User: The target is a bacterial molybdenum cofactor biosynthesis protein F N-terminal domain-containing protein.

Target sequence: MESDPVRGKTIRWTYEDGPMAGKSFEHSFRSDGTVTWRETGAEKTPKQPTNGERKTGKGQVDSQAKYEISPVNDEVYAVSYLSGSGYTLTSVLDFARGTVVSVASNEKELVVQRGTFEVAERVG

Starting binder sequence: SLEREYATVREYGSDESIATLERYLDALPPEHRRELREILERMRDGGAAGYSDAAERFVRRVAEAERQ

Structure prediction before any mutation:
């Protein structure tokens, strides 16, 4: 079976509660089993101009990890990966409602954040 | 806010948020600085992808602040 609604897709979601309320992230779930992500759409810092300092890191490695996907049913999918920071990040995407519930956890804490998502164009 | 940037680094490791926190290090609560340093050091020591030059600078700046 070729697809599910997550593999091969880029999904952008915005948290509406939790410690990162108001932030948006794009996740590209590649068919090879890796996910890359980046924060998008945030007017959280001024930055791009001066972000000049943004020179930043430069030869910087994009954030990426291997992900696992578990269908809950035909319309709801759980996707998990380990971030480089040591958190397990699990997001439950409800395609019928367009909602996401994300759980970030490690040995010391567990954080739940809720929001909405939309599917963006493809990623190779 | 700095709290949102803290959470972003903690969970996603975003370089943009690391750079913001570095610029405003003195305003970040000390316990948050320590926690992030510990997280980033574990990334470095475990060879995790995503440990960047920005993360390295942040770790060094926080370690220096903790000695004061």
């Amino acid at each position: 079976m070729e697809s599910d609604p997550v593999r091969g897709k880029t999904i952008r979601w915005t948290y509406e509660d939790g410690p990162m309320a108001g932030k948006s992230f794009e996740h590209s779930f590649r068919s090879d089993g890796t996910v890359t992500w980046r924060e998008t759409g945030a007017e959280k810092t001024p930055k791009q101009p001066t972000n000049g300092e943004r020179k930043t890191g430069k030869g910087q490695v994009d954030s990426q990890a291997k992900y696992e996907i578990s269908p809950v049913n035909d319309e709801v999918y759980a996707v998990s990966y380990l971030s480089g920071s040591g958190y397990t990040l699990t997001s439950v995407l409800d395609f019928a409602r367009g909602t996401v519930v994300s759980v970030a956890s490690n040995e010391k804490e567990l954080v739940v954040q809720r929001g909405t998502f939309e599917v963006a164009e493809r990623v190779g | 806010s700095l709290e949102r940037e803290y959470a972003t680094v903690r969970e996603y490791g975003s370089d943009e948020s690391i750079a913001t926190l570095e610029r405003y290090l003195d305003a970040l609560p000390p316990e948050h600085r320590r926690e992030l340093r510990e997280i980033l050091e574990r990334m470095r020591d475990g060879g995790a992808a995503g440990y960047s030059d920005a993360a390295e600078r942040f770790v060094r700046r926080v370690a220096e602040a903790e000695r004061q």

Expert: Every structure and effect on binding here comes from computation, not from experiment.

User: In the binder's first helix, E11 lies against target M20, Y87 and A104 and hydrogen-bonds to Q113. Is E11F a predicted upgrade?

Expert: Yes, an upgrade, and it becomes the current lead. F11 gives up the Q113 bond but adds contacts with target P19 and V111 and backbone hydrogen bonds to S83 and S85. This largely nonpolar patch probably suits a ring better than a charge.

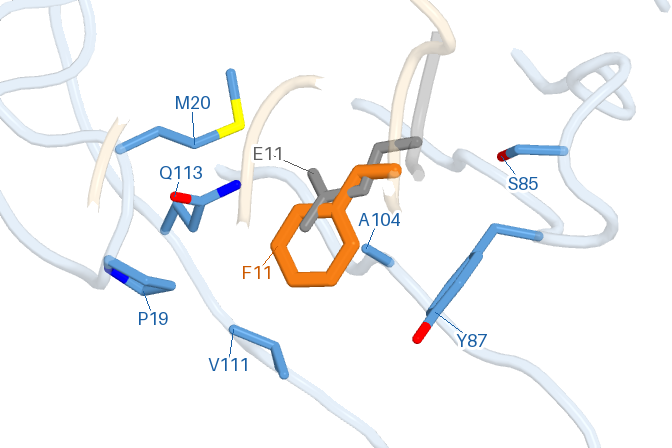
E11F near target M20, Y87, A104 and V111, with the old side chain gray, the new one orange and target residues blue. The close-ups each come from a single predicted structure, whose polar contacts are dashed; the text follows the consensus of the predictions, so the two can differ.

User: Binder A49, in a loop, touches target Q64. Should A49I be expected to gain binding?

Expert: No, it loses a great deal of predicted binding. No reliable pose emerges, so the contacts cannot say why.

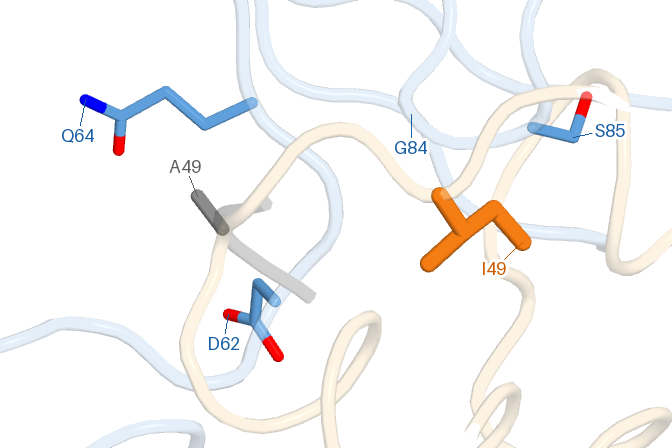
A49I overlaid on the earlier pose, near target D62, Q64 and S85.

User: Binder F11 sits among target P19, M20, Y87, A104 and V111. Does F11N outperform the current lead in the model?

Expert: No, it underperforms badly, with no dependable pose. A small polar amide is probably a poor substitute for the ring's nonpolar surface.

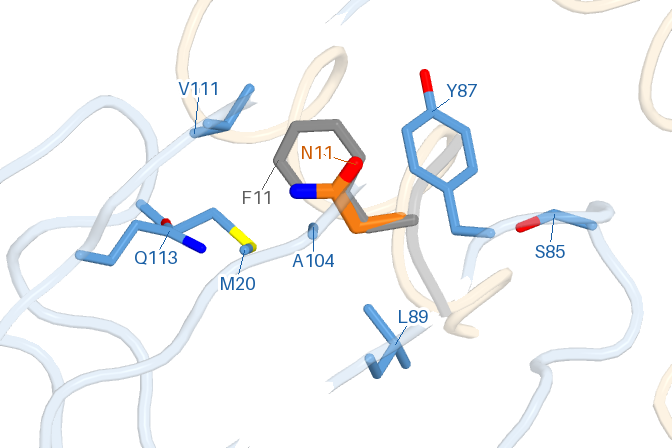
F11N near target M20, Y87, A104 and V111.

User: Binder I39, in the third helix, rests on target S85. Is I39E a computed upgrade?

Expert: No, a large downgrade, and the binder's placement becomes uncertain. A charge may be costly where isoleucine covered the target's loop.

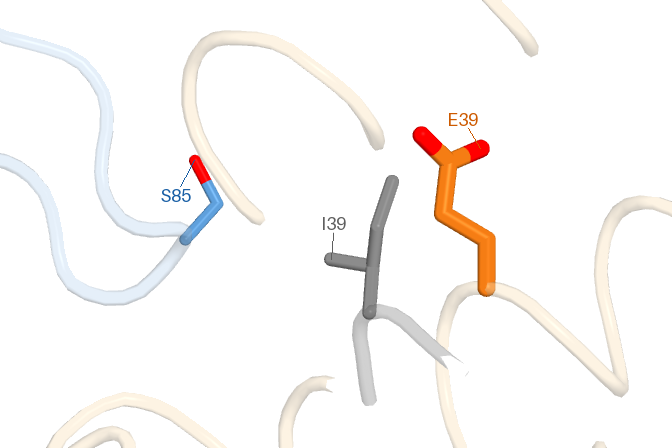
I39E beside target S85.

User: Binder T8, in the first helix, contacts target M20, K23 and F25. Does T8Q gain predicted binding?

Expert: No, it loses binding. Q8 keeps those contacts and adds hydrogen bonds to target K23 and E39, but binder S14 and E16 lose contacts with the target. The longer side chain may displace its neighbors, costing more than the new bonds return.

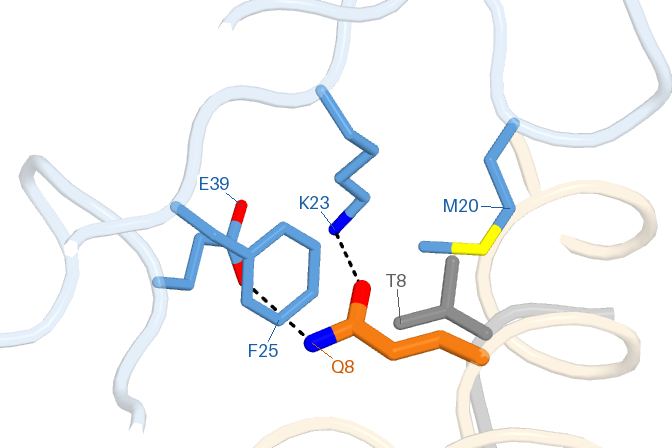
T8Q among target M20, K23, F25 and E39.

User: Binder A7 touches target P19. In the second helix, E16 lies against the like-charged target E39, and S17 hydrogen-bonds to target K23 and E39. Is it correct that A7V, E16P and S17W together outperform the current lead in the model?

Expert: Incorrect; they underperform. V7 adds target M20, but P16 has no lasting contact and W17 keeps only the E39 bond. Losing the K23 bond or putting proline in a helix could be responsible, though the effects cannot be separated.

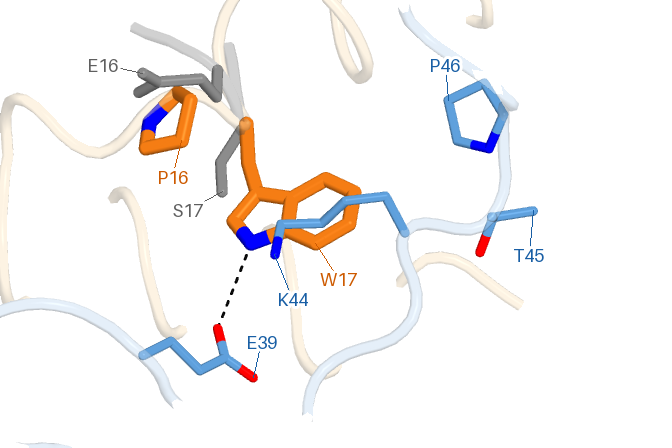
S17W and E16P near target E39, K44 and P46, with the old binder overlaid on the new pose.

User: Binder Y12, in the first helix, nestles among target Y15, M20, F25, W37 and L89, hydrogen-bonding to Y15 and, through its backbone, to W37. Binder S17 bonds to target K23 and E39, while D53 has no stable contact. Is Y12M with S17K and D53Q a predicted upgrade?

Expert: No, a large downgrade, without a trustworthy pose. Removing tyrosine from its aromatic pocket is a plausible cause, as is placing lysine near target K23, but neither is isolated.

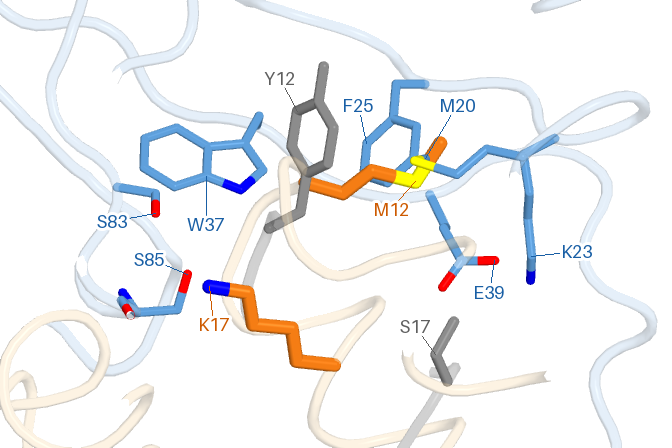
Y12M and S17K overlaid on the earlier pose, near target K23, F25, W37 and E39.

User: Binder T8 contacts target M20, K23 and F25, V9 grazes target S85, and A49 touches target Q64. Should T8S, V9A and A49I together be expected to gain binding?

Expert: Yes, the predicted gain is large, and this variant becomes the current lead. S8 keeps target M20 and hydrogen-bonds to E39, A9 has no steady contact, and I49 still touches Q64. Binder E5 now lies against target K23 and no longer sits close to E39. Smaller side chains may let the first helix settle better, but no single mutation can take the credit. A49I fared poorly alone, so its effect may depend on context.

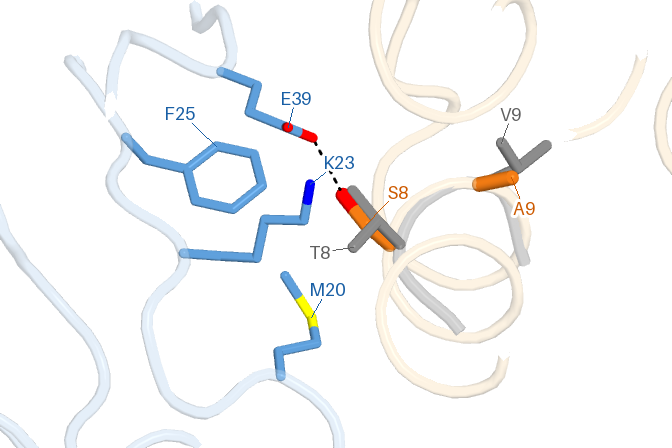
T8S and V9A near target M20, K23, F25 and E39.

User: Binder Y12 occupies the pocket of target M20, F25, W37 and L89 and hydrogen-bonds to Y15. Does Y12F outperform the current lead in the model?

Expert: No, it underperforms by a wide margin. F12 fills the same pocket and keeps the backbone bond to target W37, but the Y15 bond is gone. Only a hydroxyl has been removed, which suggests that this bond matters greatly.

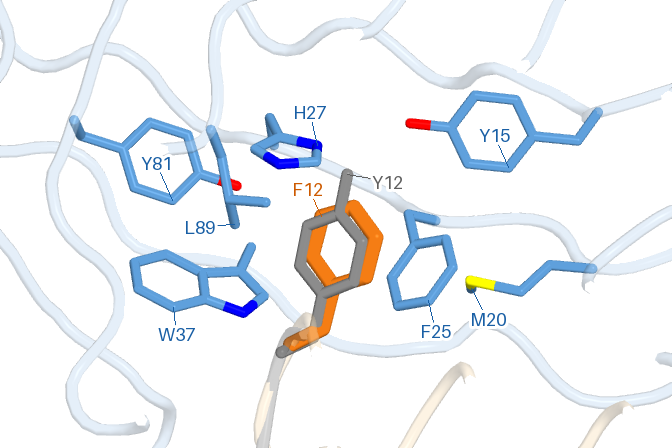
Y12F among target Y15, F25, W37 and L89.

User: Binder M43, in the third helix, covers target G84 and S85. The backbone of binder G50, in a loop, bonds to target Q60, which binder D53 only brushes. Is M43N with G50P and D53W a computed upgrade?

Expert: No, a large downgrade, with no convincing pose. Asparagine offers less nonpolar surface, and proline restricts the loop and lacks a backbone NH, but the blame cannot be assigned.

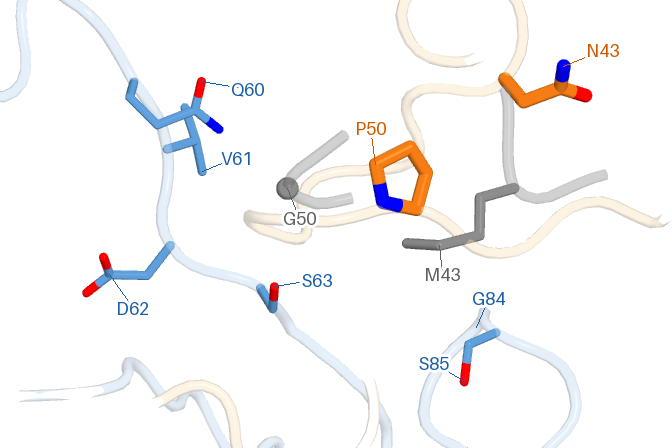
G50P and M43N overlaid on the earlier pose, near target Q60, G84 and S85.

User: Binder R10, in the first helix, forms a salt bridge with target E109, lies against and hydrogen-bonds to Y87, and bonds to S85 through its backbone. Does R10A gain predicted binding?

Expert: No, it loses heavily, and the pose is unresolved. Alanine can supply neither the charge nor the reach, which likely explains the loss.

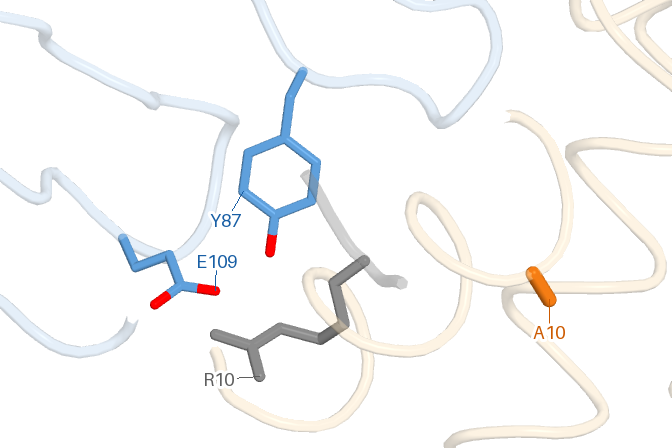
R10A overlaid on the earlier pose, near target Y87 and E109.

User: Binder A7 touches target P19, R10 engages target S85, Y87 and E109, and E16 sits near target E39. Are A7V, R10S and E16Y together predicted to outperform the current lead?

Expert: No, they fall far short. V7 adds target M20 and Y16 hardly reaches E39, while S10 retains only the backbone bond to S85. Given the R10A result, losing arginine is the leading suspect.

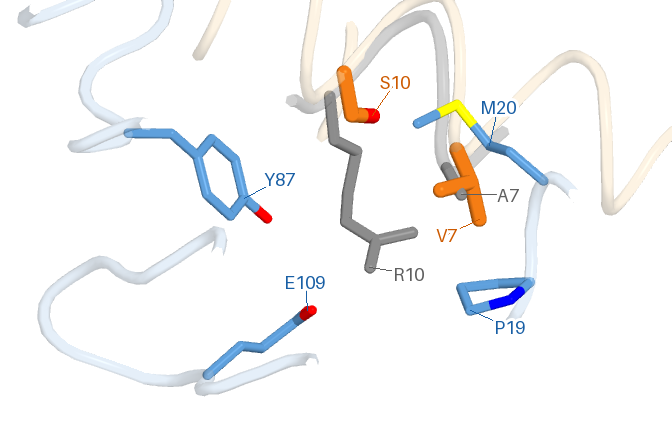
R10S and A7V near target P19, M20, Y87 and E109.

User: Binder R4 contacts target M20 and K23 and hydrogen-bonds to the A21 backbone. Binder F11 fills the patch around target P19, Y87 and V111, and binder S52, in a loop, touches target Q60. Is R4L with F11M and S52D a predicted upgrade?

Expert: No, a large downgrade. L4 loses the target A21 bond, M11 keeps most of the ring's contacts but not P19, and D52 lets go of Q60. The whole binder shifts, drawing its I39 off target S85, so the loss may have several sources.

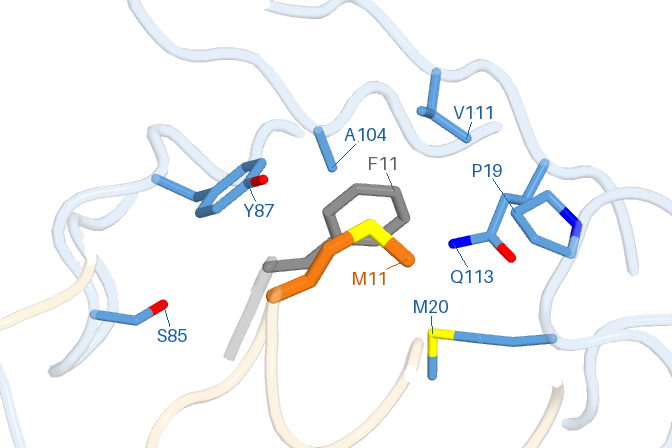
F11M near target P19, M20, Y87 and V111.

User: Binder E16 sits close to target E39, another negative charge. Should E16I be expected to gain binding?

Expert: Yes, it gains predicted binding and becomes the current lead. I16 rests against target E39, probably replacing repulsion with useful contact. Proline and tyrosine also removed this charge, but they made little or no contact and came with other mutations.

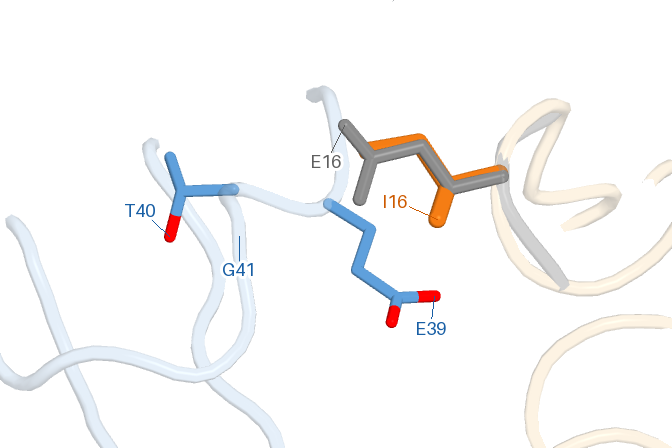
E16I beside target E39, T40 and G41.

User: Binder A7 now touches target M20, Y12 sits in its pocket bonded to target Y15, and S52 skims target Q60. Do A7E, Y12M and S52G together outperform the current lead in the model?

Expert: No, they underperform by far. E7 touches target P19 instead, G52 grazes V61, and binder I16 moves from target E39 to Q60. M12 keeps most of the pocket contacts but loses Y15 entirely. That fits the Y12F result, although the other mutations may contribute.

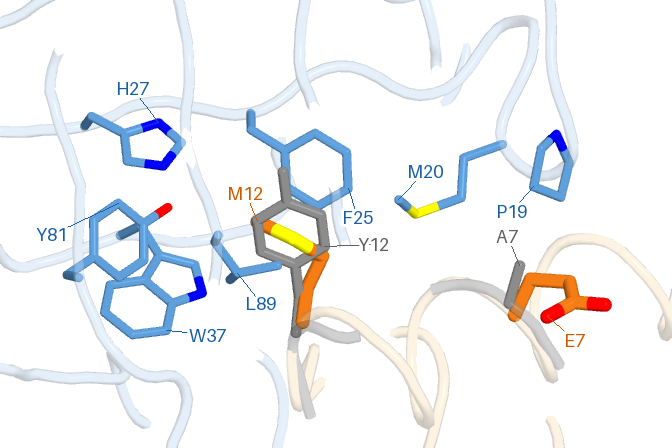
Y12M and A7E near target P19, M20, F25 and W37.

User: Binder R10 still engages target S85, Y87 and E109. With I16 in place, is R10A a computed upgrade?

Expert: No, a downgrade, though milder than before. A pose is modelled this time, with A10 keeping the backbone bond to target S85 but losing Y87 and E109. This supports the idea that the arginine side chain helps hold the helix in place.

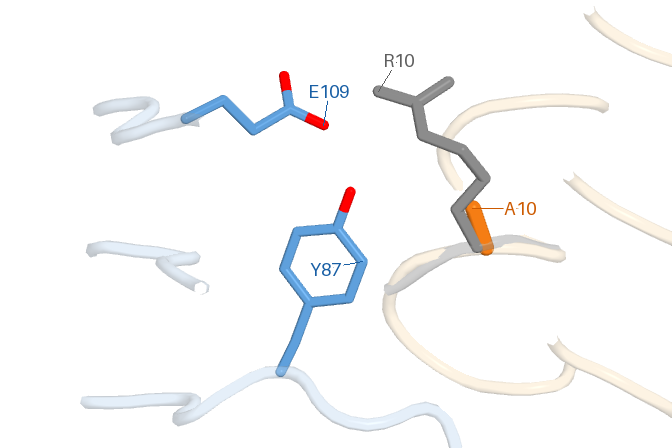
R10A near target Y87 and E109.

User: Which design comes out best, and what does this target want from a binder?

Expert: The best design carries T8S, V9A, E11F, E16I and A49I. It is predicted to bind far better than the starting binder, with a confidently modelled interface.

Final sequence: SLEREYASARFYGSDISIATLERYLDALPPEHRRELREILERMRDGGAIGYSDAAERFVRRVAEAERQ

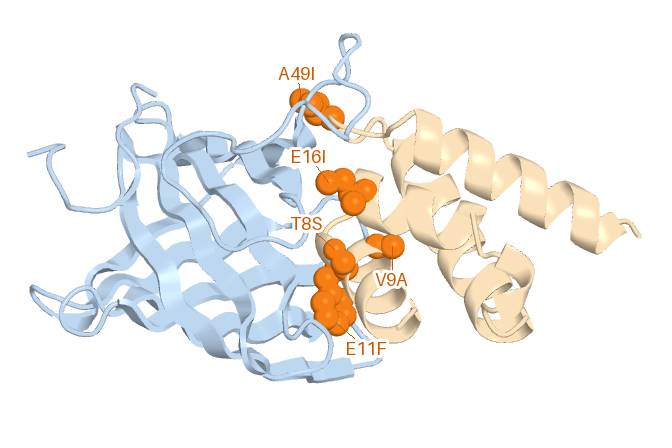
The final complex, with the target pale blue, the binder pale orange and side chains that differ from the start as orange spheres.

The predictions favor an interface carried by binder positions 10 to 12: arginine at 10 to reach target Y87 and E109, phenylalanine at 11 for the patch of M20, Y87, A104 and V111, and tyrosine at 12 to fill the F25, W37 and L89 pocket while bonding to Y15.

Near target E39, they favor isoleucine over a negative charge at binder position 16. The small, hydrogen-bonding S8 and S17 also appear to fit there, though neither is tested alone. Nonpolar binder I39 and M43 cover the target's loop at S85, with firmer evidence for I39, and binder I49 succeeds only alongside S8 and A9.

The predictions argue against shortening binder R10, putting a charged or small polar side chain at 11, removing the hydroxyl at 12, using glutamine at 8 or placing an acid at 39.